# Substitutions in an antibody Fv modelled against a cyanobacterial L,D-transpeptidase

The starting design was an antibody Fv directed at an L,D-transpeptidase from Cyanophyceae, possibly a single domain of that protein.

Target: MNSHKKKLNELYIKLNEKIHLVIKLSDRRVYLYQDDQLKTSYPIAIGREGWETPTGTHKVIQKIPNPSWENPFTEEIIPPGPENPLGERWIGFWTDGKNYIGFHGTPNAETVGQAISHGCVIMFDQDLQALFEKVRIGTIVVVEP

Starting design: VH: EVQLVESGGGLVQPGGSLRLSCAASGFTFTMSSMHWVRQAPGKGLEWVASINDVFGRTSYADSVKGRFTISADTSKNTAYLQMNSLRAEDTAVYYCAREILYPLLYWGQGTLVTVSS VL: DIQMTQSPSSLSASVGDRVTITCRASQSILDLLAWYQQKPGKAPKLLIYSASTLQSGVPSRFSGSRSGTDFTLTISSLQPEDFATYYCQQGYSIPLTFGQGTKVEIK

Here is the predicted structure of the unmutated complex.
Amino acid sequence: MNSHKKKLNELYIKLNEKIHLVIKLSDRRVYLYQDDQLKTSYPIAIGREGWETPTGTHKVIQKIPNPSWENPFTEEIIPPGPENPLGERWIGFWTDGKNYIGFHGTPNAETVGQAISHGCVIMFDQDLQALFEKVRIGTIVVVEP
Amino acid sequence: EVQLVESGGGLVQPGGSLRLSCAASGFTFTMSSMHWVRQAPGKGLEWVASINDVFGRTSYADSVKGRFTISADTSKNTAYLQMNSLRAEDTAVYYCAREILYPLLYWGQGTLVTVSS
Amino acid sequence: DIQMTQSPSSLSASVGDRVTITCRASQSILDLLAWYQQKPGKAPKLLIYSASTLQSGVPSRFSGSRSGTDFTLTISSLQPEDFATYYCQQGYSIPLTFGQGTKVEIK
């Protein structure tokens, strides 16, 4: 009874723990893999020339629902909402100890598919919500040219 | 409160070299870049080079590529423009400007570079 | 490279006039366009960013708009201190590029 249910739960956890992400900058897409099999992909915006999203293997280090944003022109903290350029979710995967790069949303759909950010990966809010539910701290994020 | 101060301009012969400096104060950066923008006498603005504070990546206008080198010393909050093989057409006021998000929000006063015999 | 075609190259107007300066991008730049004012002997000063957002401390008589790749700076009622040269600049891609400038002279 409890042994069978415990084994099914452990299998479920193992399947979810084998999720990894591949960002292909040239495709402007992020690919979600489970057990090395492609499950889905989403269109993304990427860093512009000079601000290229860092290539290599990273891992998710932050997950923040409804992030606040500090406006660099005014230094005001902008709460979650339509005037917040980060949209509805934040998934961080890179830091140098001072700066952070991650996935975030956007109030402007025109942004997705463009190479215009300062290194962050920008997604439609609904796609990012779906991604946010599937990843956890420690999920591998590979960034390729 | 935020200040950018250029220095190092002057008169130089064609083929010569100069190093410009841009000292920044009055702020703490997390995600920004420094740009050099020049303006020839009586002419418009021309972007020259950029360096970002995070990745250290550089970019150059075609007109200066291979001759100019932008660099930064974050411990001194200072950017530099090494200008080699100078030509008469490089004569301009050189501004340093700091990009915040997309616009060039902060500008220095400019330093004049004159290249003539 | 993205070319920014700015017009007119110069204009003369009276105090109180409505002044319009246009800038056309050679391709889509989204709303990543800034307007600068430059007075003689001075560095450029940011007026507008993101096509239509007024920078802090800039008088409300200045406004910006976008229609596709066409961008407009408007001064609703020209003042004597608005004598200057105005530049647009795209922030979409490297190399950053500026319009040729519009010199505004007060009659």

Numbering runs sequentially along each chain. All structures and binding changes were computed, and none was checked by experiment.

Heavy CDR-H1 and CDR-H2 gathered around target W51, while CDR-H3 lay against target P72, F73 and H118. The light chain covered target E110, Q114 and I116. Salt bridges joined heavy R57 to target E52, heavy E99 to target R48, and light R66 to target E110. Each variant was built on the incumbent, the best design at that point.

## Heavy I100V and light Q55L

On a quick pass, this pair was predicted to help binding. Heavy V100 kept isoleucine's contacts with target P72 and F73, and light L55 packed against F73, which glutamine had only grazed. Better nonpolar cover of that ring may explain the gain, though neither substitution was tested alone. Both were carried forward.

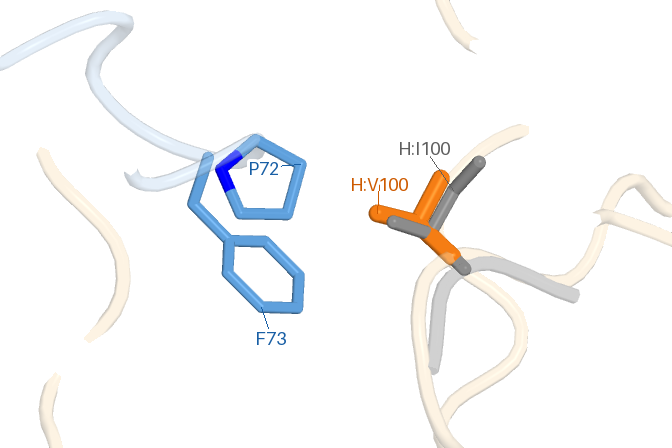
Heavy I100V beside target P72 and F73, with the old side chain gray, the new one orange and target residues blue. Throughout, dashed lines are the polar contacts of just the one model drawn; only those that persist from model to model count as bonds in the text.

## Heavy S32L/V100Y

Introducing these substitutions lowered predicted binding. Heavy L32, like serine, hardly reached target W51. Heavy Y100 retained target F73 but lost P72, and heavy M31 lost target H118. The ring may have fitted less well than a compact branched side chain. The incumbent stayed.

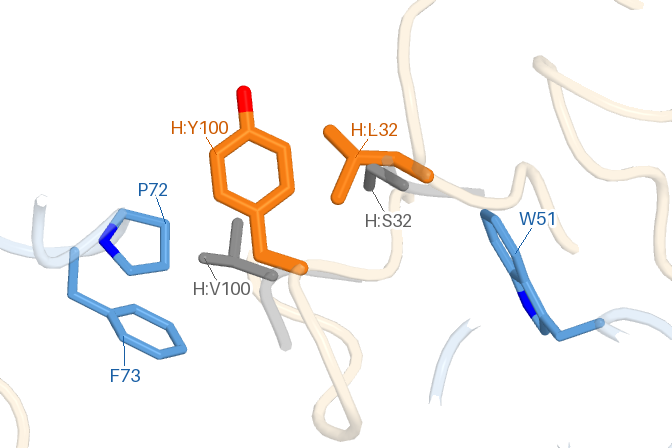
Heavy V100Y and S32L with target W51, P72 and F73.

## Heavy F29L and light Y92N

With this pair, the modelled complex seemed more loosely bound. Light Y92 had hydrogen-bonded to target Q114 and rested on I116, and the shorter asparagine did neither well. Heavy L29 gave up only a marginal contact with target P72, making the tyrosine the likelier loss. Neither substitution was kept.

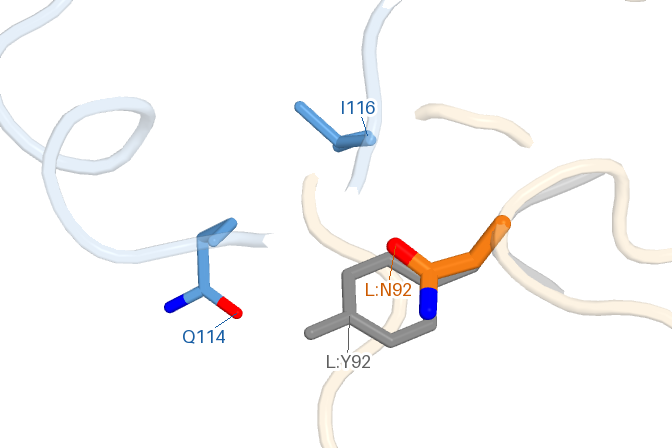
Light Y92N with target Q114 and I116.

## Heavy M31Y/Y102E

Predicted binding, given these substitutions, dropped sharply. Heavy Y31 gained a hydrogen bond to the backbone of target Y100 but lost methionine's packing on W51. Heavy E102 shed tyrosine's backbone bond to target I116 and most of its contact with H118. Either the lost packing or the new charge could have been responsible, and the variant was discarded.

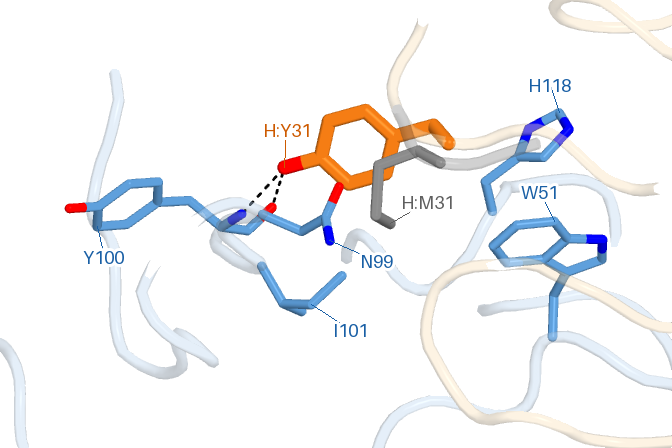
Heavy M31Y among target W51, N99, Y100, I101 and H118.

## Heavy V100M and light L30R

At first look, this pair seemed to hurt predicted binding badly. Heavy V100 had sat on target P72 and F73, and light L30 on target E110 and Q114. The variant could not be placed reliably, so there were no new contacts to explain the result or show arginine pairing with E110. The incumbent stood.

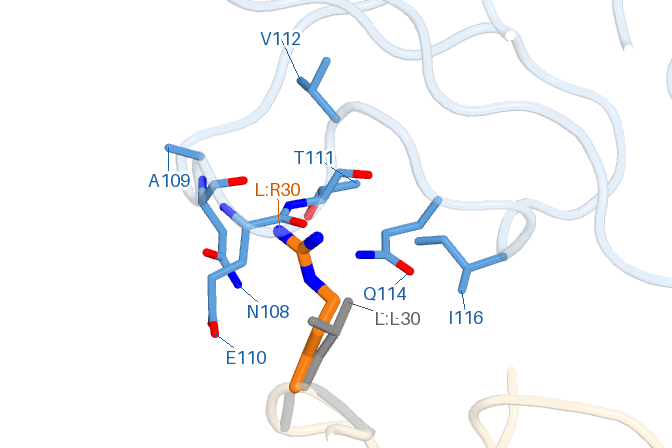
Light L30R, laid onto the earlier design's pose, near target E110, T111, Q114 and I116.

## Heavy T30I/V100K and light L32Y/L55F

Introducing this set greatly lowered computed binding. Heavy I30 lost threonine's hydrogen bond to target N99, light F55 left target F73, and heavy L101 lost target W69. Heavy K100 added a bond to the target P72 backbone, and light Y32 packed on target I116. Those gains may have been outweighed by placing a charge against a nonpolar patch. The set was rejected.

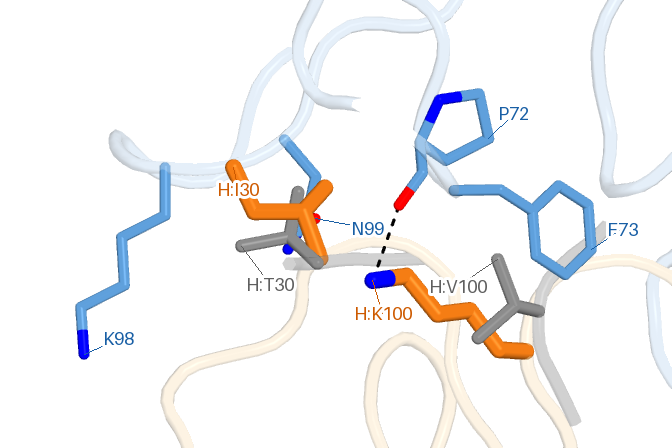
Heavy V100K and T30I with target P72, F73, K98 and N99.

## Heavy L105G

With L105G, the predicted complex seemed more tightly bound. Glycine gave up most of leucine's contact with target F73, but light L46 now packed on that ring. Heavy T30 lost its bond to target N99. Removing the side chain may have relieved crowding around F73 or let CDR-H3 settle differently. This became the incumbent.

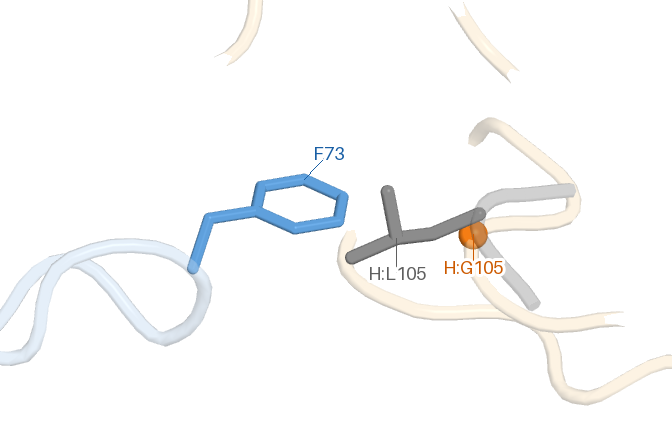
Heavy L105G beside target F73.

## Heavy T30I/S33G/Y102W and light D31Y

Binding, given these substitutions, rose in the prediction. Light Y31 reached target N108 and T111, where aspartate had made no stable contact. Heavy I30 stayed on target K98, and heavy G33 lost a faint contact with target W51. Heavy W102 only brushed target H118 and lost tyrosine's hold on I116, so that hold was apparently dispensable. The new light-chain contact was a plausible source of the gain, but was not isolated. The whole set was carried forward.

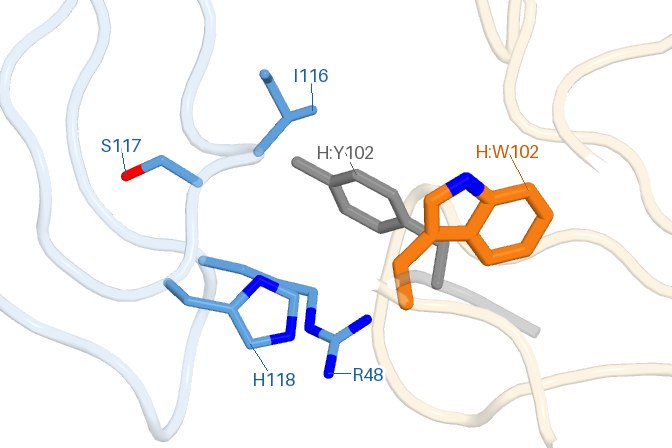
Heavy Y102W near target R48, I116, S117 and H118.

## Light L30W/S93G

A quick pass predicted that this pair hurt binding severely. Light W30 contacted target Q114 and I116 but abandoned E110 and T111. Light Y31 lost target N108, and light Y92 lost its bond to target Q114, suggesting that the bulky indole disturbed its neighbours. Light position 93 had no stable contact either way, though glycine could have loosened the loop. The incumbent remained.

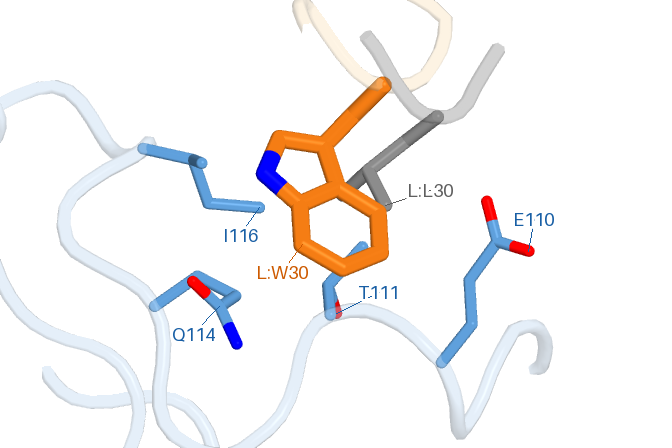
Light L30W with target E110, T111, Q114 and I116.

## Heavy I30R

Introducing I30R left predicted binding essentially intact. Arginine kept the packing on target K98 and added a hydrogen bond to its backbone. The cost of desolvating a charge beside a lysine may have offset that bond. Isoleucine was retained.

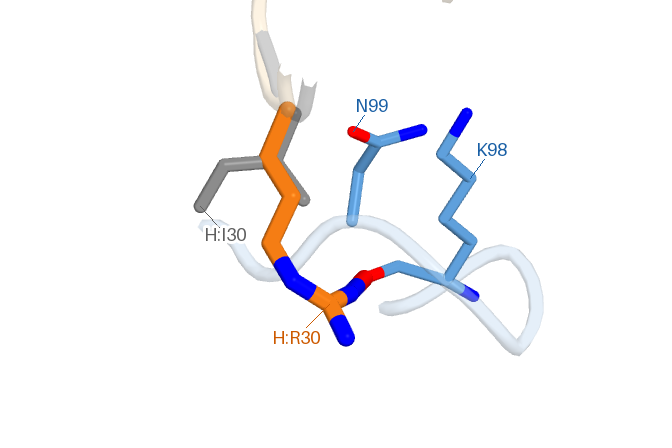
Heavy I30R beside target K98 and N99.

## Heavy F55W and light L96P

With this pair, the modelled complex seemed about as tightly bound. Heavy W55 covered the same target W51, P54, W94 and I101 as phenylalanine, suggesting room for either ring. Light P96 lost a slight contact with target R48. The salt bridge from heavy E99 to R48 and the packing of heavy P103 on target F73 also disappeared, without evident net cost. The pair was not adopted.

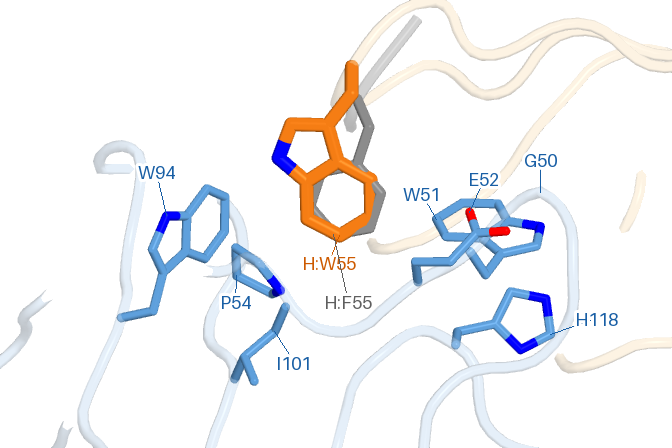
Heavy F55W among target W51, P54, W94 and I101.

## Heavy S32V and light Y31R/Y49N/S93P

Computed binding, given this set, fell steeply. Light Y31 had packed on target N108 and T111, and light Y49 on target F73, while the serines had made little or no contact. Losing both aromatic rings was a possible cause, but no dependable pose emerged to check this. The incumbent stayed.

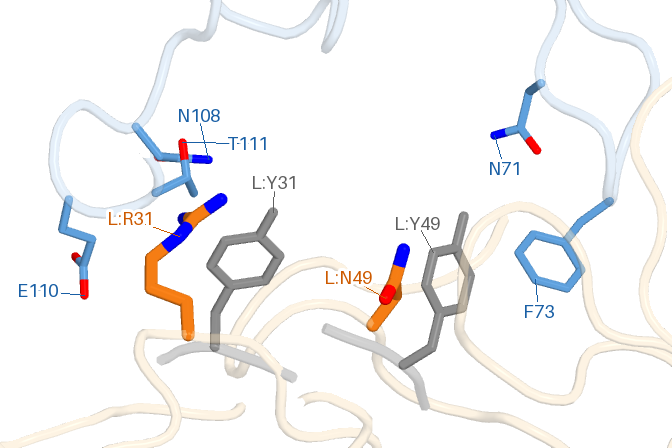
Light Y31R and Y49N with target N71, F73, N108, E110 and T111.

## Heavy N52Y/L101V and light G91D/I94V

On first inspection, this set was predicted to hurt binding greatly. Heavy N52 had bonded to the target G50 backbone and packed on W51, while heavy L101 had engaged target W69 and H118. Light G91 had bonded through its backbone to target R48, and light I94 had skimmed target E49. The variant's placement was too uncertain to assign a cause, and it was discarded.

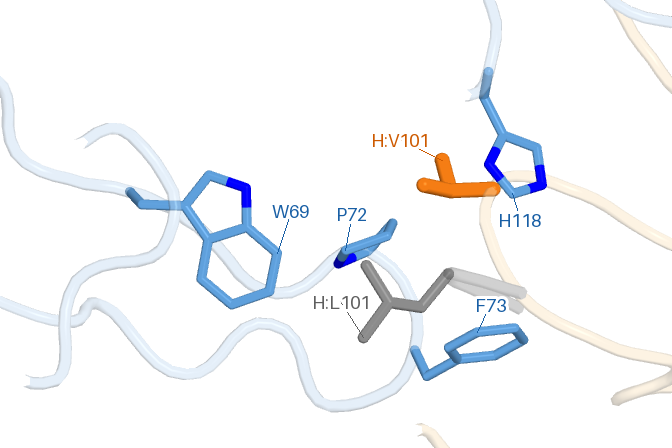
Heavy L101V with target W69, P72, F73 and H118.

## Heavy I30T/M31F/S32Y/R57G

Introducing these substitutions reduced predicted binding. Heavy G57 lost arginine's salt bridge and backbone bond to target E52. Heavy F31 only grazed target W51 and N99, where methionine had nestled, and heavy T30 loosened from target K98. New contacts from heavy Y32 to target P72 and H118 apparently did not compensate. None was kept.

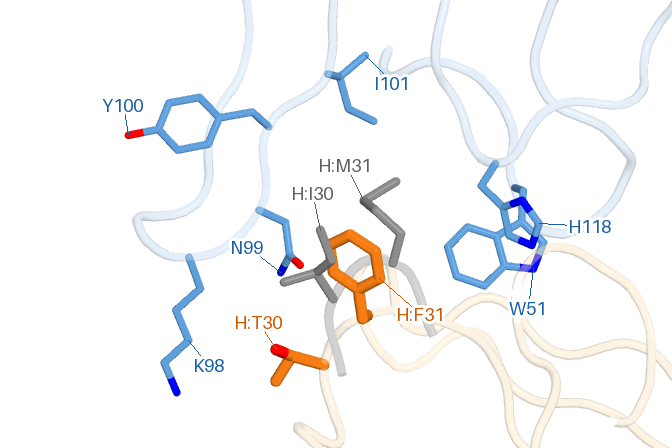
Heavy M31F and I30T near target W51, K98, N99, I101 and H118.

## Heavy Y106F

With Y106F, the computed complex seemed just about as tightly bound. Tyrosine had been at the fringe of target F73, and phenylalanine made no lasting contact, so the hydroxyl probably contributed little. The incumbent was unchanged.

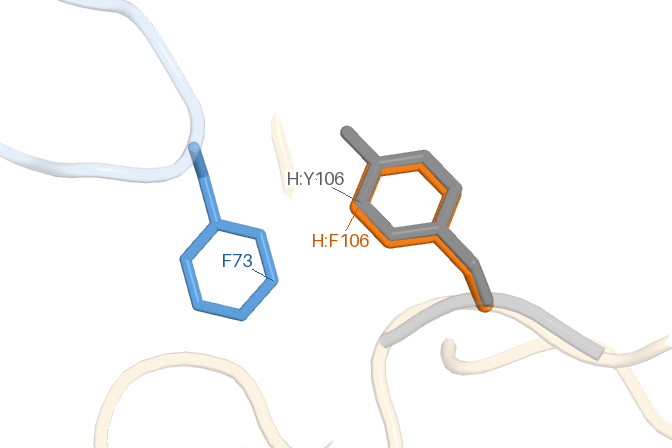
Heavy Y106F near target F73.

## Light Y49T/Y92M

Predicted binding, given this pair, dropped heavily. Light T49 no longer reached target F73. Light M92 kept target I116 but lost both packing and hydrogen bonding to Q114. As with asparagine at these positions, the replacements probably could not supply what tyrosine's broad ring and hydroxyl offered, though neither was tested alone. The variant was rejected.

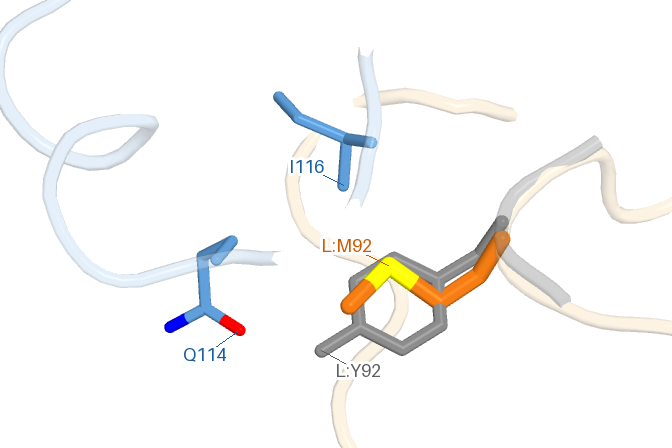
Light Y92M with target Q114 and I116.

## The final design and what the target wants

The best design carried heavy T30I/S33G/I100V/Y102W/L105G and light D31Y/Q55L. It was predicted to bind far better than the start, with a confidently modelled interface.

Final design: VH: EVQLVESGGGLVQPGGSLRLSCAASGFTFIMSGMHWVRQAPGKGLEWVASINDVFGRTSYADSVKGRFTISADTSKNTAYLQMNSLRAEDTAVYYCAREVLWPLGYWGQGTLVTVSS VL: DIQMTQSPSSLSASVGDRVTITCRASQSILYLLAWYQQKPGKAPKLLIYSASTLLSGVPSRFSGSRSGTDFTLTISSLQPEDFATYYCQQGYSIPLTFGQGTKVEIK

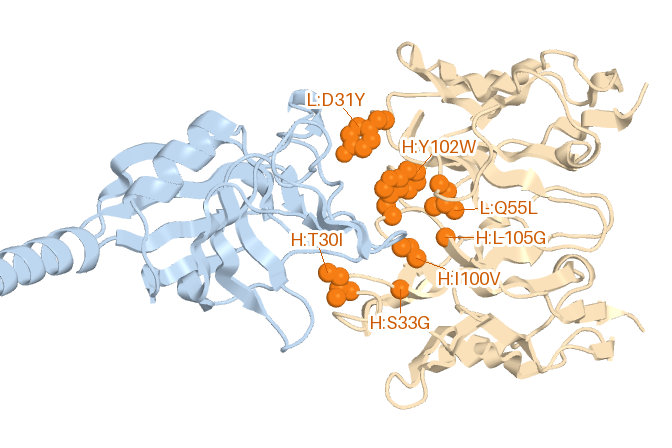
The final complex, with the target pale blue, the binder pale orange and side chains that differ from the start as orange spheres.

The predictions favored nonpolar cover of target P72 and F73, supplied by a compact branched residue at heavy 100, with heavy P103 and light L46, Y49 and L55 around the ring. Glycine was preferred to leucine at heavy 105. Around target W51, they favored flexible methionine at heavy 31 and an aromatic residue at heavy 55. Along target N108 to I116, they favored leucine at light 30 and tyrosines at light 31 and 92.

The best model also retained the polar contacts of heavy N52, R57 and E99 and light R66, and the backbone bonds of heavy L101 and light G91, though their individual worth was not established.

The predictions argued against long or aromatic residues at heavy 100 and light 30, rings at heavy 31, and replacing light Y49 or Y92, although all of this evidence came from combined substitutions. An added hydrogen bond did not by itself ensure better predicted binding.